# Side chains at a nanobody interface with a Pseudomonadaceae protein

The target is a phosphatidic acid phosphatase type 2/haloperoxidase domain-containing protein from Pseudomonadaceae.

Target sequence: MMNSTLLTAMTLAVTAGLVGCAGTPQMSWSRVGDSAQRAVVSPDVWAPVAGAAVIAAGNWDHKWQRSASDHDWLFGGDANQAADSMLNLATGLSVVSALVAAPKEADTEEKWSWRGRNLALLAADRYAVTGFVEEAKEWSGRERPDGIPDDSFPSKHTAVTAVHTSFTRRNLDYIDMDPTLRYTAKAGLYTLDGLTALARVEGDKHYPTDVLVGMAVGNFFANFTYNLFLEGPERDRYNLTVIPETGGGMSLRAAMLF

Starting nanobody: EVQLVESGGRLVRTGGSLRLSCAASGYTYANSRDGWFRQAPGKEREVVAAINSVLGSTWYADSVKGRFTISRDNAKNTVYLQMNSLKPEDTAVYYCARQPGDNVLPGREWFYDYWGQGTQVTVSS

The two are predicted to dock like this:
């Protein structure tokens, strides 16, 4: 049940959007396009795609998956449990980093608005990536190595893990820390992505191309939303807030001011 | 408080050279992309050159490629723009800007967190 203040805010946001015509929406779409372009050319997006293309061209998907599974490359019988644990670790790291990070010049109010936006985008990207991957699995129709139909391409575990690790890597740039420690932590987050991917391949859940494309999808969503909503002096113009509700629930409010 | 302060802008003749400096003071992120932007009267602000603090890789707009050189002195936390073979169309207010992180592409002005107040460069014919 919405109170009059929340209803008024939603009405104002909708009304402002309807008044913004060709000139103002044109500037907003330029930022959207630039944010997407920067995400696509990021190495954590294009490199996994290129790797998947190479594996597909070489027809190595089944060979490498069988080798990882048959030889217990790293995890053995615990591979799928390890993947779940690494996803949980990545989730925790992203939440903690979002609570610690902030723009250096921010006052207390702006700092917590930014952190709230960070956490809201993290949650939104997790849901969006999950939905995208579920649809892509249906379209691709690829059978898993363990025989489950229509559930292989792309990997959800690696996509969701990549959302969390990507947010964490981006948040590290907004934490005051030793540069060597920052680079080491970023390398550790890439390693976590790789180990999650290996665990899913070794555990008979996905082929190498499935996990690489999943990684790229998660990294794209995270980089795109981070570029659009969390960087630069106009980041507050694209207001996305989480509002507590009576009864312990949460709601999202989105506004764009012109 | 983070501050970026540009200096070195002045009047020069066509064909002349000029070196701009951007001194950063206060705490700034160690991993950054630094950029020089310019805005001529009646025009949009445009990126001129950028440098990545990690790899030292540089990027230049086509209009200045071969004439301008960006560099960074990490010990002085200062970014330079050496401008050679200046043309009247280079007349603008030049801004120094900094964004956190290791981004490879220069990006548009709306991704940069910190900005200087600008220094005027005028190239007379």
């Amino acid at each position: 049940m919405m109170n009059s203040t929340l209803l008024t805010a939603m009405t104002l946001a909708v009304t402002a959007g309807l008044v913004g015509c060709a000139g103002t929406p044109q500037m907003s779409w330029s930022r959207v396009g630039d944010s997407a372009q920067r995400a696509v050319v990021s190495p954590d997006v294009w490199a996994p795609v290129a790797g998947a293309a190479v594996i597909a061209a070489g027809n190595w998907d089944h060979k490498w998956q069988r080798s990882a599974s048959d030889h217990d490359w790293l995890f053995g019988g615990d591979a799928n449990q390890a993947a779940d644990s690494m996803l949980n670790l990545a989730t925790g790291l992203s939440v903690v980093s979002a609570l610690v990070a902030a723009p250096k010049e921010a006052d207390t109010e702006e700092k917590w608005s930014w952190r709230g936006r960070n956490l809201a985008l993290l949650a939104a990207d997790r849901y969006a990536v999950t939905g995208f991957v579920e649809e892509a699995k249906e379209w691709s129709g690829r059978e898993r190595p363990d025989g489950i139909p229509d559930d292989s391409f792309p990997s959800k575990h690696t996509a969701v893990t990549a959302v969390h690790t990507s947010f964490t890597r981006r948040n590290l740039d907004y934490i005051d820390m030793d540069p060597t420690l920052r680079y080491t932590a970023k390398a550790g987050l890439y390693t976590l992505d790789g180990l999650t991917a290996l665990a899913r391949v070794e555990g008979d859940k996905h082929y190498p191309t499935d996990v690489l494309v999943g990684m790229a999808v998660g990294n794209f969503f995270a980089n795109f939303t981070y570029n659009l909503f969390l960087e630069g002096p106009e980041r507050d113009r694209y207001n996305l807030t989480v509002i507590p509700e009576t009864g312990g629930g949460m709601s999202l409010r989105a506004a764009m001011l012109f | 408080e983070v501050q970026l302060v540009e200096s070195g802008g002045r009047l020069v003749r066509t064909g002349g050279s000029l070196r701009l400096s951007c001194a950063a003071s206060g705490y700034t992120y160690a991993n950054s992309r630094d950029g020089w932007f310019r805005q001529a009267p009646g025009k949009e602000r445009e990126v001129v050159a950028a440098i990545n603090s990690v790899l030292g890789s540089t990027w230049y707009a086509d209009s200045v490629k071969g004439r301008f050189t960006i560099s960074r002195d990490n010990a002085k936390n200062t970014v330079y723009l050496q401008m050679n073979s200046l043309k009247p169309e280079d007349t603008a207010v030049y801004y120094c800007a900094r964004q956190p992180g290791d981004n490879v592409l220069p990006g548009r002005e709306w991704f940069y967190d910190y900005w200087g107040q600008g220094t005027q460069v005028t190239v007379s014919s």

The site includes a helical stretch of the target around Arg31, Asp34, Arg38 and Val41, a patch running from Asp173 to Lys186, and loops around Lys104 and Gly232. Numbering is sequential along each chain and follows no antibody scheme.

Every structure and binding outcome here is computed rather than measured. Each mutant is compared with the parent, the best design so far.

## CDR1 and the start of CDR3

The first mutant pairs Y27R in CDR1 with G107W in CDR3. Binder Tyr27 rests against target Lys104 and Asp176, while binder Gly107 has no consistent partner. With these swaps, the binder is predicted to bind far less tightly, and the parent stays. No reliable pose emerges. Arginine may be repelled by Lys104, or tryptophan may distort CDR3, but the pairing hides which matters.

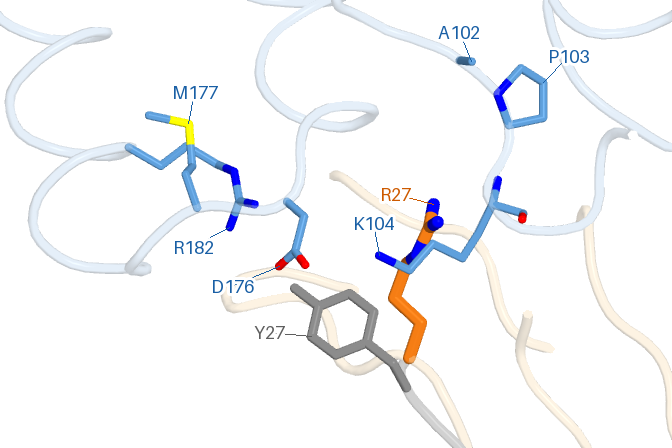
Y27R laid onto the parent's pose near target Lys104 and Asp176, with the old side chain gray, the new one orange and target residues blue. Dashes in these pictures mark polar contacts in a single prediction; the discussion ignores those that don't recur across predictions.

Next come Y29R and N103Q. Binder Tyr29 grazes target Asp173 and Tyr174, and binder Asn103 just reaches target Arg38. Applied together, the swaps yield a tighter predicted binder, which becomes the parent. Gln103 packs against Arg38, while Arg29 only brushes target Pro179 and Arg182. Binder Val104 and Leu105 gain contact with target Pro43 and Gln37, although binder Tyr27 leaves target Lys104. Glutamine's longer reach may help, but neither swap is tested alone.

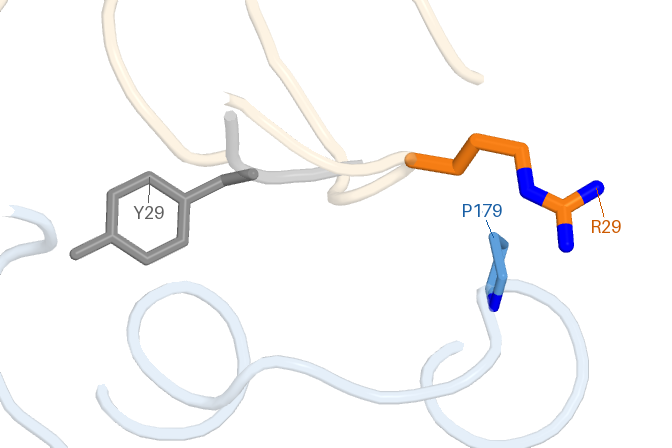
Y29R near target Pro179, with the old binder laid onto the new pose.

R29Y then restores the tyrosine, alongside P100Y. Binder Arg29 skims target Pro179 and Arg182, and binder Pro100 lies against target Asp173 and Tyr174. Following these swaps, the binder is expected to bind more tightly, and both carry forward. Tyr100 keeps the Tyr174 contact and hydrogen-bonds to the backbone of target Lys104. Tyr29 now settles on target Asp176 and Pro179, with a backbone hydrogen bond to Arg182. Since it made little contact originally, its new fit probably depends on changes elsewhere.

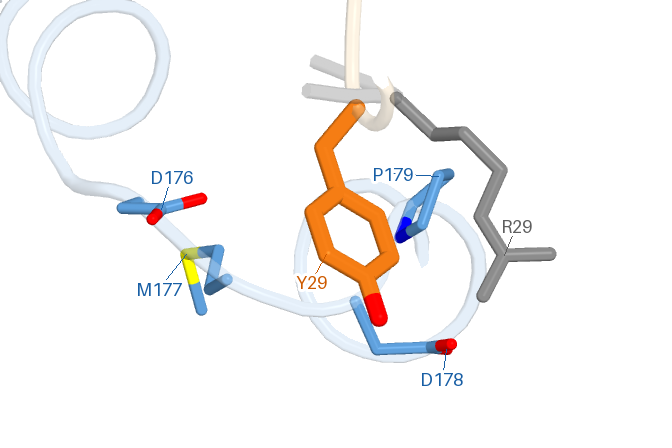
R29Y beside target Asp176, Met177, Asp178 and Pro179.

## CDR3 along the Arg31–Val41 stretch

L105G and W110S shrink two side chains. Binder Leu105 contacts target Gln37 and Val41. Binder Trp110 covers target Met27, Ser30, Arg31 and Asp236, with a backbone hydrogen bond to Arg31. With both swaps in place, modelled binding is far worse, and the parent is kept. The mutant cannot be placed confidently, plausibly because so much nonpolar surface is gone.

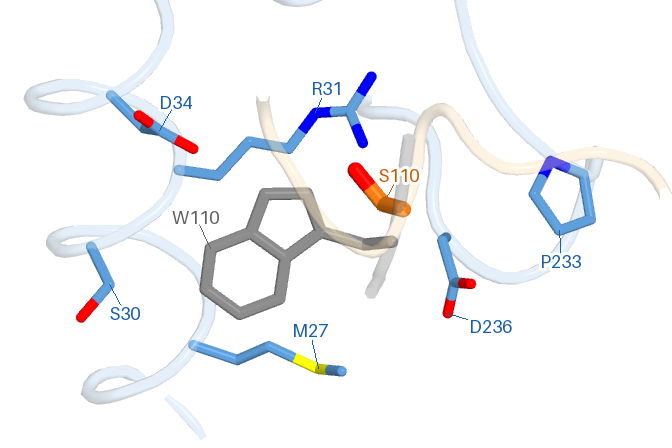
W110S from the double mutant, laid onto the parent's pose near target Met27, Ser30, Arg31 and Asp236.

W110S alone removes the same ring from target Met27, Ser30, Arg31 and Asp236, leaving binder Leu105 intact. With this swap, the binder again appears far weaker in the prediction, and it is dropped. There is no dependable pose. Losing tryptophan is thus enough, probably because serine cannot replace its broad packing face.

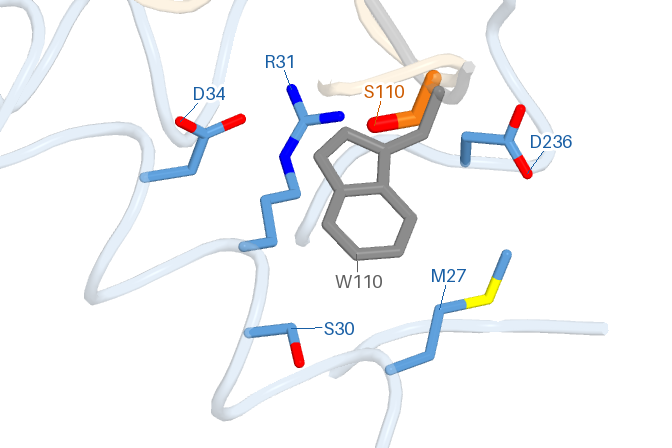
W110S alone, laid onto the parent's pose near target Met27, Ser30, Arg31 and Asp236.

P106D replaces a binder proline that only brushes target Arg38. Applied to the parent, it yields a much looser predicted binder and is not kept. The pose becomes uncertain, which so slight a contact does not explain. Proline restricts the backbone and may hold CDR3 in a shape that fits the helix.

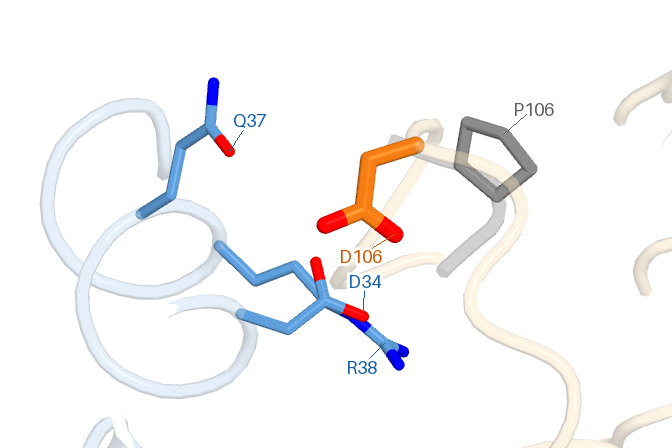
P106D laid onto the parent's pose near target Asp34, Gln37 and Arg38.

Q99H changes a binder glutamine that hydrogen-bonds to target Arg38. Following the swap, the binder is expected to bind far less tightly, so Gln99 stays. No trustworthy pose results. A rigid histidine ring may fit poorly where a flexible amide sat.

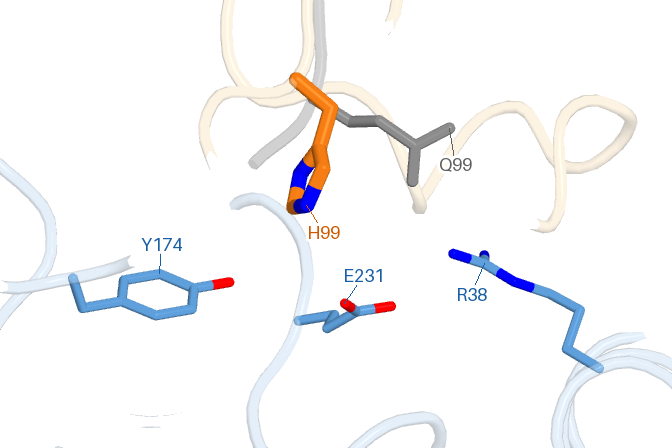
Q99H laid onto the parent's pose near target Arg38, Tyr174 and Glu231.

L105T alters the binder leucine lying on target Gln37 and Val41. With threonine in place, computed binding is far worse, and the parent stands. Thr105 only grazes target Arg38 and Val41. Binder Val104 also loses Val41, and binder Phe111 loses target Arg31. Salt bridges form from binder Arg108 to target Asp34 and from binder Asp113 to target Arg235, but apparently do not compensate. Threonine is probably too short and polar for this surface.

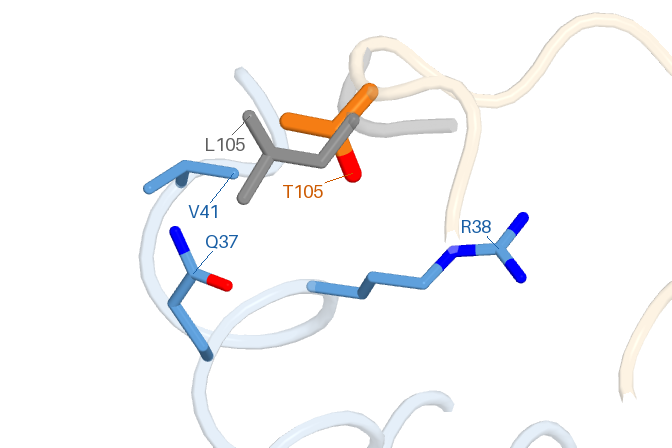
L105T beside target Gln37, Arg38 and Val41.

Q103D puts an acid where binder Gln103 leans on target Arg38. With it, the binder is predicted to hold the target far less tightly, and glutamine is retained. No convincing pose shows why. Although aspartate complements arginine's charge, it may be too short to pack there, or unfavorable beside binder Asp102.

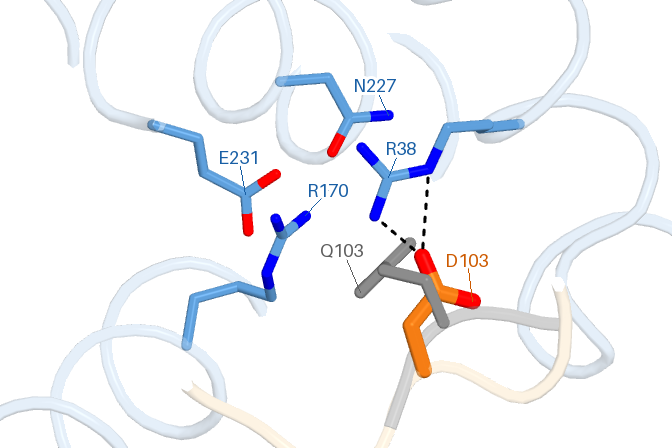
Q103D with target Arg38, Arg170, Asn227 and Glu231.

## Around target Lys104 and Tyr174

G26Y enlarges a CDR1 glycine in glancing contact with target Lys104. The swap yields a far looser binder in the model and is discarded. The binder's placement is unresolved. The position may lack room for a ring or need backbone angles that suit glycine.

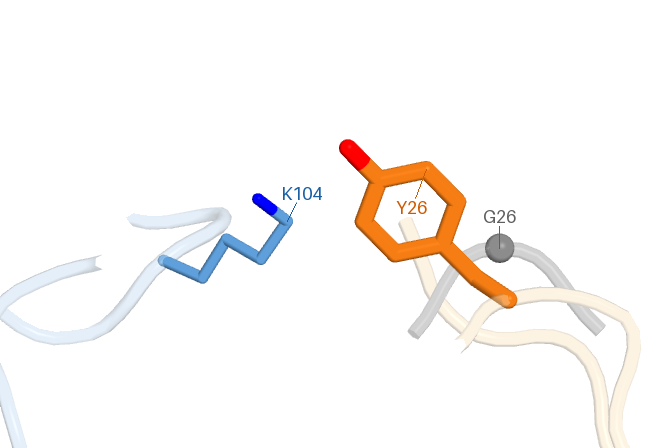
G26Y laid onto the parent's pose near target Lys104.

Y29S and Y100P remove two binder rings. Tyr29 contacts target Asp176, Pro179 and Arg182, while Tyr100 engages target Lys104 and Tyr174. Following both swaps, binding is expected to be far weaker, leaving the parent unchanged. Ser29 finds no stable partner. Pro100 sits on target Asp173 and Tyr174 without the hydrogen bond to Lys104. Either loss could contribute.

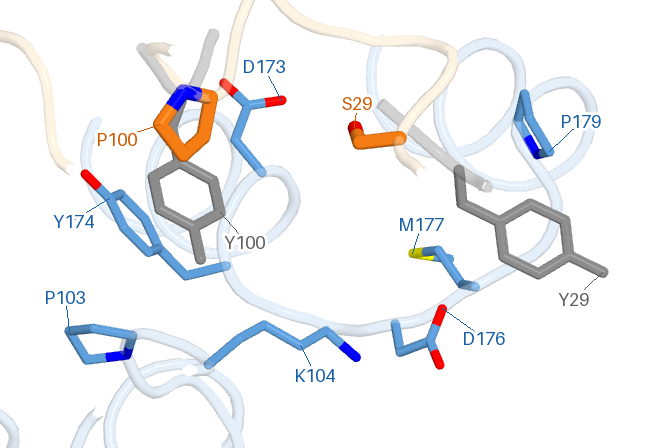
Y100P and Y29S near target Lys104, Asp173, Tyr174, Asp176 and Pro179.

Y100I changes only the binder tyrosine spanning target Tyr174 and Lys104. With isoleucine in place, predicted binding is worse, and Tyr100 stays. Ile100 packs against target Asp173 and Tyr174, but its side chain cannot hydrogen-bond. Binder Tyr29 takes up a bond to the Lys104 backbone, apparently without making up the difference. Like proline, isoleucine probably lacks the reach to connect both patches.

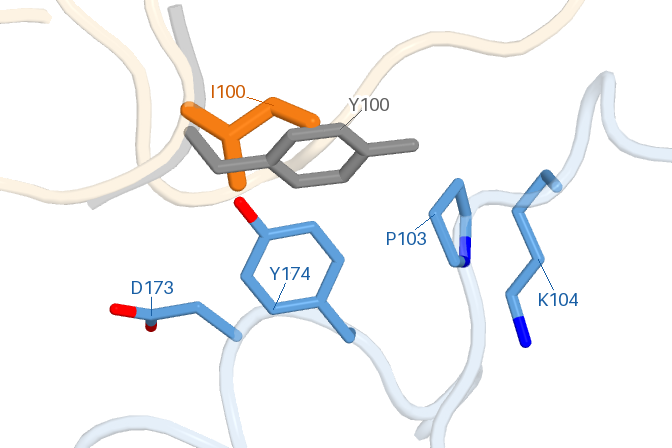
Y100I among target Pro103, Lys104, Asp173 and Tyr174.

## Around target Arg182 and Tyr183

N31P replaces a CDR1 asparagine that hydrogen-bonds to target Asp173 and Tyr183. With proline, the binder is computed to bind far less tightly, and the swap is set aside. No clear pose is found. Proline lacks both the side-chain amide and a backbone NH, so it may remove hydrogen bonds and bend the loop.

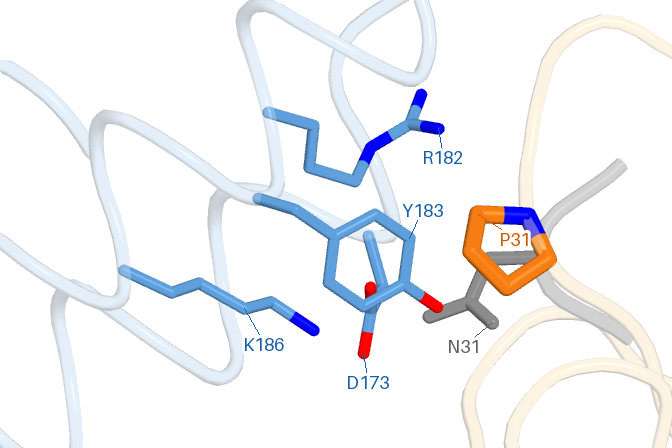
N31P laid onto the parent's pose near target Asp173, Arg182, Tyr183 and Lys186.

V54E adds charge in CDR2, where binder Val54 rests on target Tyr183. Applied to the parent, it yields a tighter predicted binder and carries forward. Glu54 keeps that contact, adds target Pro179 and forms a salt bridge with target Arg182. Binder Leu55 joins in on Tyr183, and binder Asn31 gains a backbone hydrogen bond with target Asp173. Glutamate likely suits this spot because its carbon stem packs while its tip pairs with arginine. Binder Gln99 loses its bond to target Arg38, suggesting that this bond alone does not explain Q99H.

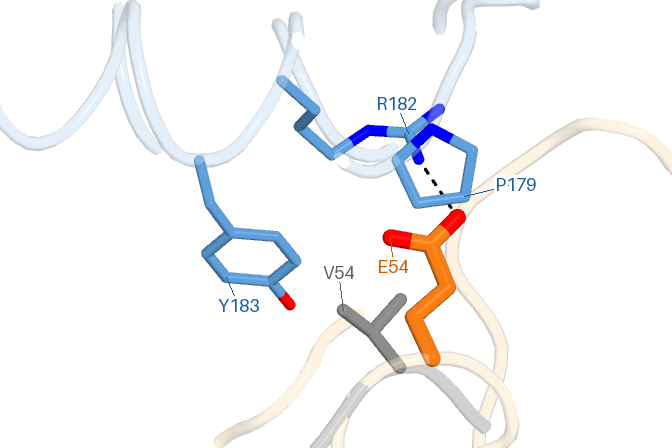
V54E near target Pro179, Arg182 and Tyr183, with the old binder laid onto the new pose.

## The target's Gly232 loop

Y112F removes the hydroxyl from binder Tyr112, which lightly contacts target Gly232 and Pro233. Following this swap, the binder is expected to bind about as tightly as the parent, which is retained. Phe112 makes the same faint contacts, so the hydroxyl probably contributes little.

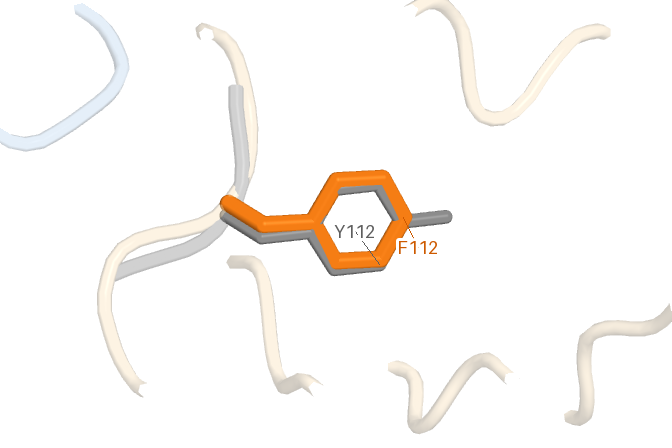
Y112F, with no target residue close enough to be drawn.

## What the target wants

The best design is the V54E mutant, which also carries P100Y and N103Q and is predicted to bind far better than the start.

Final sequence: EVQLVESGGRLVRTGGSLRLSCAASGYTYANSRDGWFRQAPGKEREVVAAINSELGSTWYADSVKGRFTISRDNAKNTVYLQMNSLKPEDTAVYYCARQYGDQVLPGREWFYDYWGQGTQVTVSS

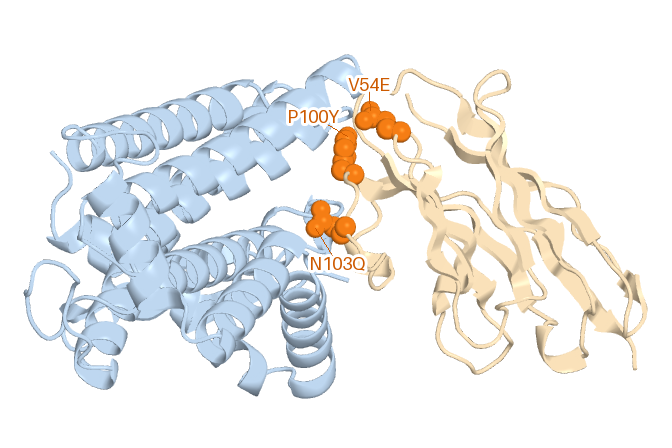
The final complex, with the target pale blue, the binder pale orange and side chains that differ from the start as orange spheres.

Along the target's Arg31–Val41 stretch, the predictions favor substantial packing side chains from the binder: tryptophan at 110, leucine at 105 and glutamine at 103, with Val104 and Phe111 alongside. Between target Lys104 and Tyr174, they favor tyrosine at binder position 100, which both packs and hydrogen-bonds. Around target Arg182 and Tyr183, they favor binder Asn31 for its hydrogen bonds and Glu54 for its length and charge, probably supported by Tyr29. Binder position 112 tolerates either tyrosine or phenylalanine.

The predictions disfavor shrinking the packing residues, replacing binder Gly26 or Gln99 with the rings tried here, and putting proline at 31. They also disfavor aspartate at 103 or 106, despite the nearby target arginine. Added charge fares best where it reaches a partner and preserves the packing already there.